Researcher: The target is a MADF domain-containing protein from Chrysomelidae.

Target sequence: MDIEKLISIVNAKTPLWDMRDKRYQHRDVQRKLWLEVAKEMGIDDVTLIKKKWQGLRDVLRKGFNKISKGRSEDEAPLENTSTWPHFESMLFLKDIIVQRKLQGSF

Starting minibinder sequence: SVIEATRRKAAAFLAELRKIAGGLNPELSKYANNLIDGVVKEVNEVLDRMIADEKAGKLTPARLKKHIDEVKFLLDEGKMNVQDWVDLAIKESQ

Computed backbone of the complex, before any changes:
């Protein structure tokens, strides 16, 4: 799938990513907006799209963890030092995604 | 059965998320529990489809795996969202 297209579409749909937006908590809003993302992507499988989005967020969080752990000794602030091609497109999540330790599994 | 085992594991996982939500102040806890309520609803819908497939004789190993993987995804997504809410709430309270 076109990853930069997905990022752009989700960015435009604030309740899908900004939990400071009270609509984020409403399951019906979430379902409607994810169906819209799938339609705009031309992909029938909403779960596939949500899995991809979760993966992108996880990569972004790991990138933030690397930056904060002190590659900065010899370098300026690290806004653009990630080698991940989608890092800048995902930066709208900078204030939402907080660094944290490993997640538990099911 | 596999369906009953899946339900039990999901319930235990969700109970742990409820404990995390219960450790927050009331306003933050309410929001976290609304997130968890949504996860519970979606997990129950998947379990219902598993039961319907079984009754219809359509629960092949491939379809069973798909349903179980969907439950796992929903639980992992739910945990991620609750943890993100806790982390953001702590950050903004400081």

Modeller: Every structure and binding effect discussed here is a computational prediction, not a measurement.

Researcher: What does E45D do in the binder's second helix?

Modeller: The mutant ranks about level with the starting sequence, which remains the parent. Glu45 forms a salt bridge with target Arg31, whereas the shorter aspartate makes no lasting contact. That bridge appears dispensable.

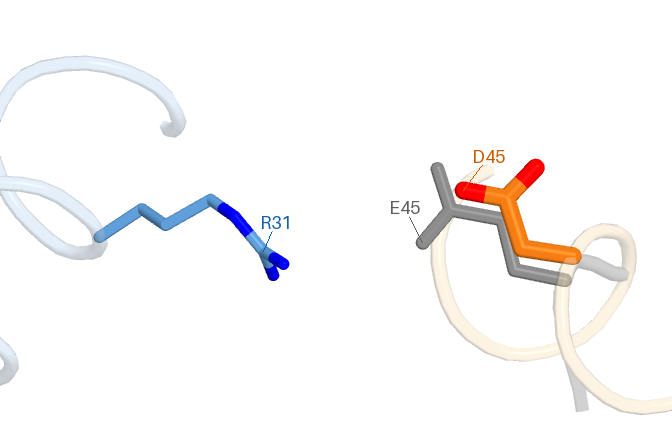
E45D beside target Arg31, with the old side chain gray, the new one orange and target residues blue. Dashes in these pictures mark polar contacts in a single prediction; the discussion ignores those that don't recur across predictions.

Researcher: And D84L, in the third helix?

Modeller: It ranks lower, so Asp84 stays. Both side chains rest against target Met19, but leucine loses the salt bridges to target Arg57, Arg61 and Arg100. A bulky hydrocarbon probably suits these polar surroundings poorly.

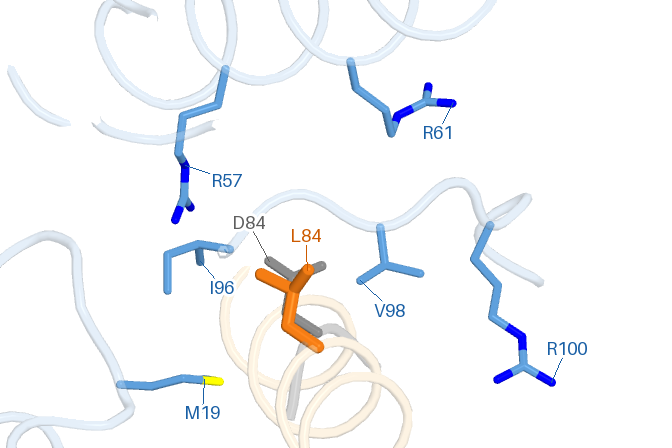
D84L with target Met19, Arg57, Arg61 and Arg100.

Researcher: How does Q83P, next door, fare?

Modeller: It is far inferior by the score and is dropped. Gln83 lies against target Arg100, while the proline mutant cannot be placed reliably on the target. Proline lacks the backbone hydrogen that helical bonding needs, so it may distort the third helix.

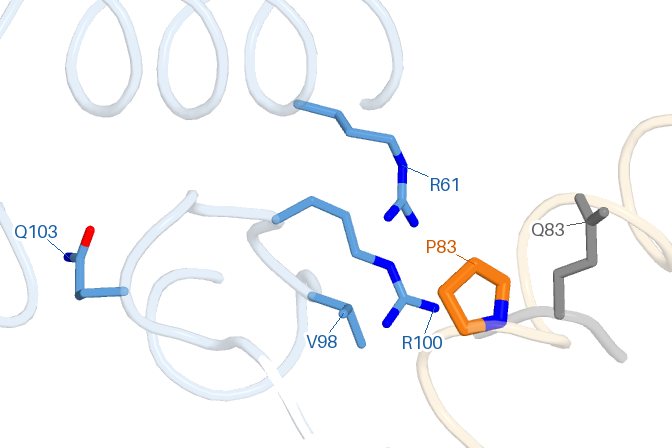
Q83P near target Arg61, Val98, Arg100 and Gln103.

Researcher: What about E70D, earlier in that helix?

Modeller: This mutant is expected to be a stronger binder and becomes the parent sequence. Glu70 only grazes target Thr47, whereas Asp70 forms a salt bridge with target Lys51. The shorter side chain seems to position the same charge more usefully, although binder Lys41 also ends up near the similarly charged target Arg27.

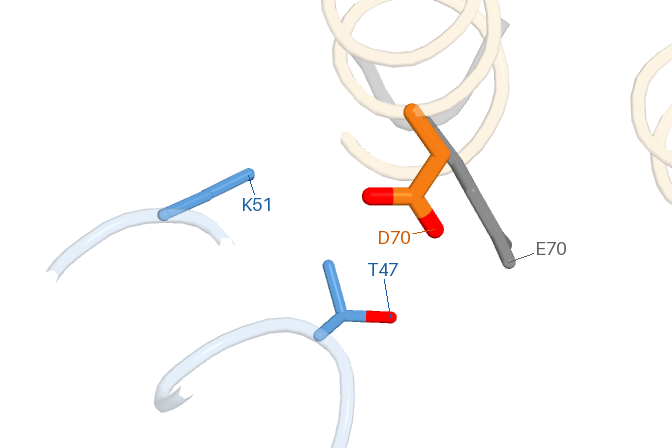
E70D with target Thr47 and Lys51.

Researcher: With Asp70 in place, what follows from Y31D in the second helix?

Modeller: It ranks far worse, and Tyr31 is kept. Aspartate still touches target Gln25 but loses tyrosine's hydrogen bond to the backbone of target Met19. Binder Asn34 also loses its hydrogen bond to Gln25, and binder Glu42 trades target Arg27 for Lys50. Despite new contacts elsewhere, the shifts suggest that the long aromatic side chain helps seat this helix.

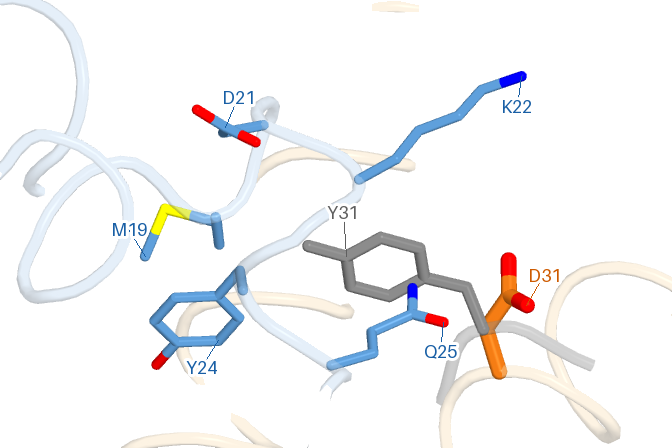
Y31D among target Met19, Tyr24 and Gln25.

Researcher: Does L75V in the third helix change anything?

Modeller: The ranking is essentially unchanged, so the parent sequence stands. Leucine and valine both contact target Phe106, and the smaller hydrophobic side chain apparently suffices.

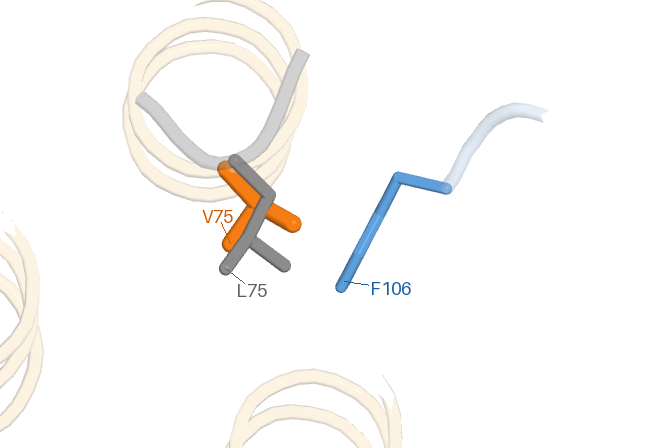
L75V beside target Phe106.

Researcher: How about F73L on the same helix?

Modeller: That is expected to be a weaker binder and is set aside. Phe73 lies against target Lys50, Lys51 and Gln54. Leucine keeps the lysines and touches target Thr47 but gives up Gln54, while other contacts rearrange. The broad ring probably covers the hydrocarbon stems of these polar residues better.

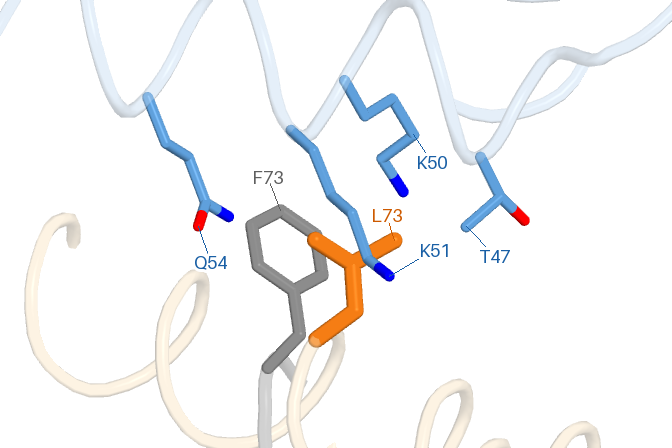
F73L with target Thr47, Lys50, Lys51 and Gln54.

Researcher: What happens with E42Q in the second helix?

Modeller: It ranks far lower, so Glu42 stays. Glutamate rests against target Arg27 and forms salt bridges with it and target Arg31. With glutamine, no dependable binding arrangement emerges. Since the side chains are similar in size, the lost negative charge is the likely cause.

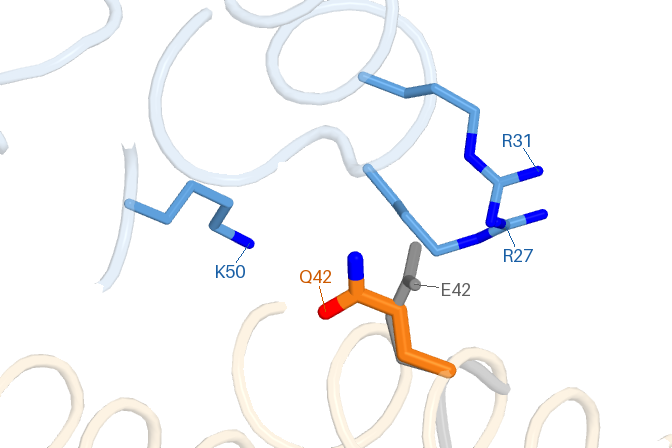
E42Q laid onto the parent's pose, with target Arg27, Arg31 and Lys50.

Researcher: And L88I, toward the end of the third helix?

Modeller: This one is inferior by the score and is not kept. Leucine contacts target Arg20, while isoleucine contacts target Met19 instead. Farther away, binder Glu42 loses its bridge to target Arg31 and binder Asn81 settles against target Tyr24. These shifts do not clearly explain the drop.

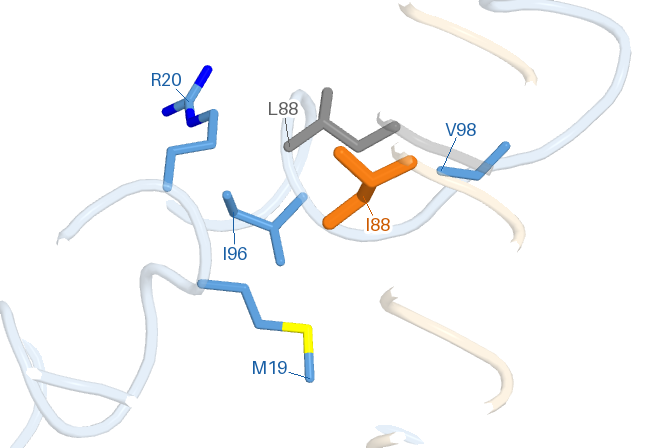
L88I among target Met19, Arg20, Ile96 and Val98.

Researcher: Back at binder position 75, what does L75N do?

Modeller: The mutant is expected to be a far weaker binder, and Leu75 remains. Leucine contacts target Phe106, but with asparagine the placement of the whole binder is uncertain. Given that valine is tolerated, this position probably needs hydrophobic character, either for the target or for the binder's own fold.

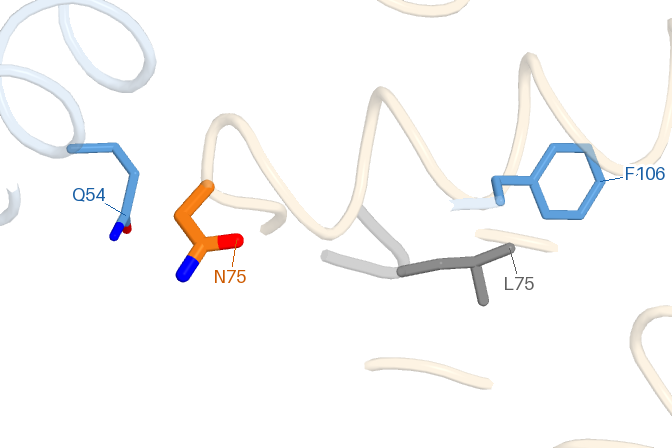
L75N superimposed on the parent's pose, with target Gln54 and Phe106.

Researcher: How does W85Y in the third helix compare?

Modeller: It ranks higher and joins E70D in the parent sequence. Tryptophan and tyrosine both lie against target Met19, so the contacts do not explain the gain. The smaller ring may simply fit more comfortably.

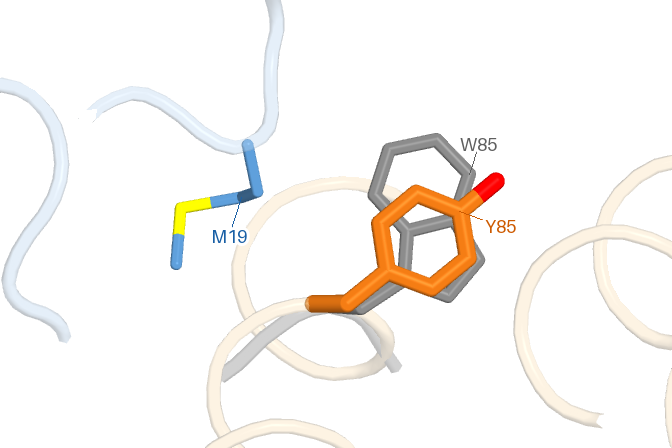
W85Y beside target Met19.

Researcher: What does K79Q do on that helix?

Modeller: It ranks about the same and is not carried forward. Neither lysine nor glutamine touches the target consistently, which may be why removing the charge matters little.

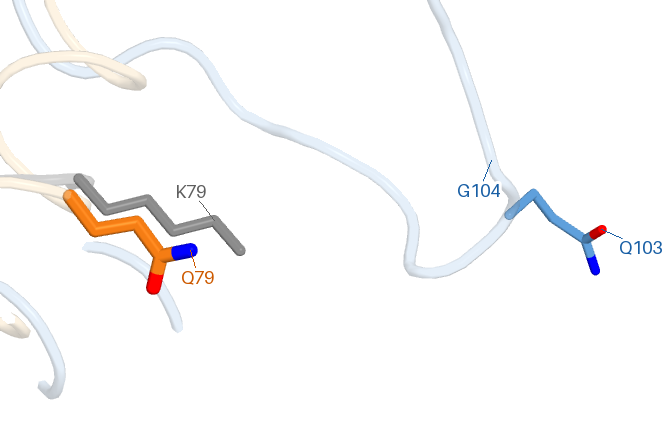
K79Q with target Gln103 and Gly104.

Researcher: What about E45T in the second helix?

Modeller: By the score it is comparable to the parent sequence, which stays. Here Glu45 forms salt bridges with target Arg27 and Arg31, while threonine merely brushes Arg27. As with E45D, a salt bridge visible in a model seems to contribute little.

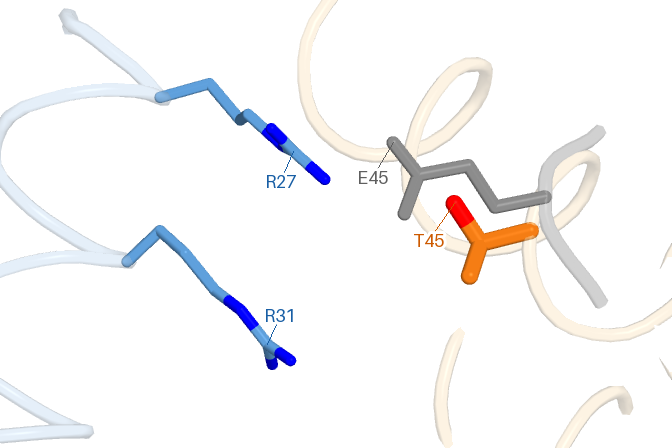
E45T near target Arg27 and Arg31.

Researcher: How does N81Q in the third helix turn out?

Modeller: It is superior by the score, so the parent sequence now includes it. Asn81 hydrogen-bonds to target Tyr24 and Arg57. Gln81 instead rests against Tyr24 and hydrogen-bonds to target Arg27 and Gln30. Binder Val39 and Glu77 also engage Arg27, and binder Leu35 gains a backbone hydrogen bond with target Gln25. The extra reach plausibly improves the fit around Arg27, even though some contacts disappear, including the bridge from binder Asp70 to target Lys51.

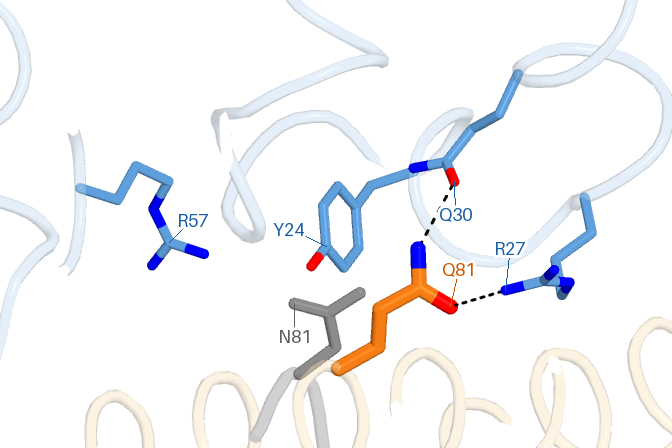
N81Q with target Tyr24, Arg27, Gln30 and Arg57.

Researcher: And D84S, a helical turn along?

Modeller: The mutant ranks on a par with the parent sequence, so Asp84 is retained. Serine gives up the salt bridges to target Arg57, Arg61 and Arg100, but touches target Met19 and Tyr24 and hydrogen-bonds to the latter. Binder Tyr31 also loses its bond to the Met19 backbone. A small polar residue may compensate in a way leucine cannot, though those mutants have different parents.

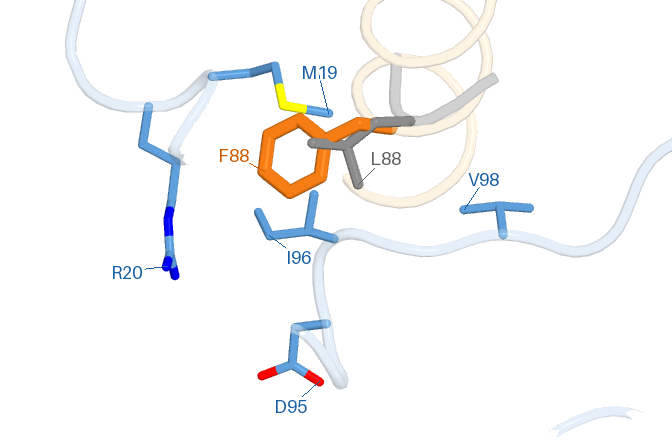
D84S among target Met19, Tyr24, Arg57, Arg61 and Arg100.

Researcher: Taking L88F on that same parent, what is the result?

Modeller: No appreciable change in binding is expected, and Leu88 stays. In this parent, leucine contacts target Met19, Arg20, Ile96 and Val98. Phenylalanine keeps all but Val98, so the site appears to have room for a ring without rewarding it.

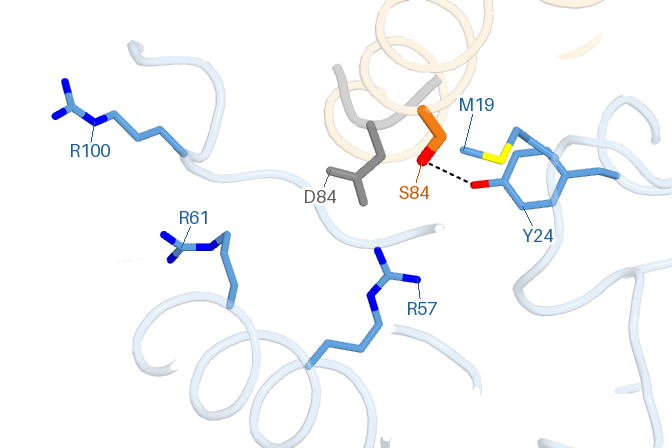
L88F with target Met19, Arg20, Ile96 and Val98.

Researcher: What does N34D do in the second helix?

Modeller: It ranks far worse and is discarded. Aspartate still touches target Gln25 but loses the hydrogen bond to it. The backbone bond between binder Leu35 and Gln25 goes too, as do contacts from binder Leu88 and Lys91 to target Val98. Asparagine's side chain can donate a hydrogen bond and charged aspartate's cannot, which may account for the loss.

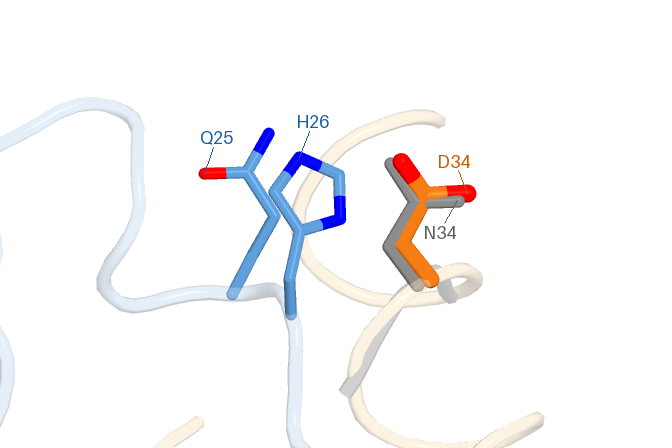
N34D beside target Gln25 and His26.

Researcher: And L88V in the third helix?

Modeller: It ranks roughly even, leaving the parent sequence unchanged. Valine keeps leucine's contacts with target Met19, Arg20 and Ile96 and loses Val98. Because valine branches near the backbone just as isoleucine does, that branching alone cannot explain the L88I result on an earlier parent.

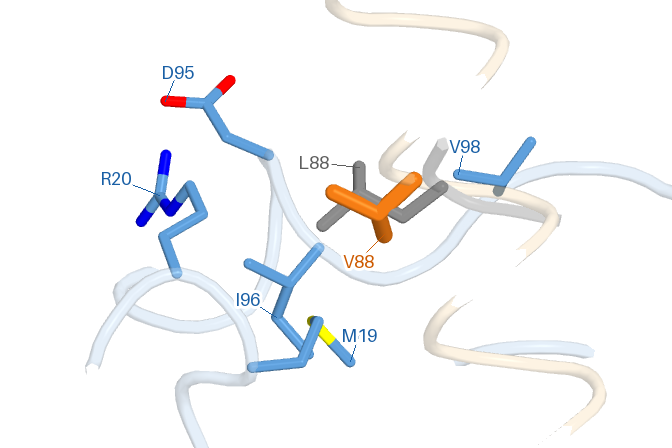
L88V with target Met19, Arg20, Ile96 and Val98.

Researcher: Which design is best overall?

Modeller: E70D+W85Y+N81Q ranks far better than the start, and its interface is predicted with confidence.

Its sequence: SVIEATRRKAAAFLAELRKIAGGLNPELSKYANNLIDGVVKEVNEVLDRMIADEKAGKLTPARLKKHIDDVKFLLDEGKMQVQDYVDLAIKESQ

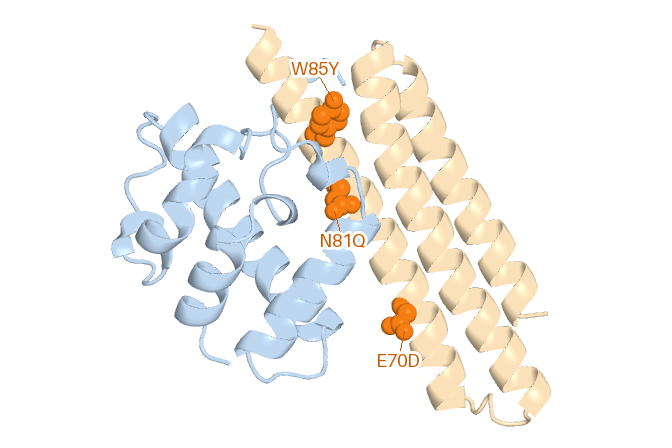
The whole final complex, with the target pale blue, the binder pale orange and the side chains changed by E70D+W85Y+N81Q as orange spheres.

Researcher: What does this target want from a binder?

Modeller: The predictions favor an interface carried by the second and third helices. On the second, they favor aromatic Tyr31 and a hydrogen-bonding amide at 34 facing target Gln25, with a negative charge at 42 for target Arg27.

On the third, they favor aspartate at 70, although its salt bridge does not persist, and phenylalanine at 73 across target Lys50, Lys51 and Gln54. Glutamine at 81 reaches target Tyr24, Arg27 and Gln30, and tyrosine at 85 meets target Met19. Binder position 75 suits a hydrophobic residue, 84 accepts aspartate or serine, and 88 accepts leucine, phenylalanine or valine. Positions 45 and 79 tolerate the mutations tried.

In the binder, the predictions argue against proline at 83, aspartate at 31 or 34, neutral glutamine at 42, asparagine at 75, leucine at 73 or 84, and isoleucine at 88.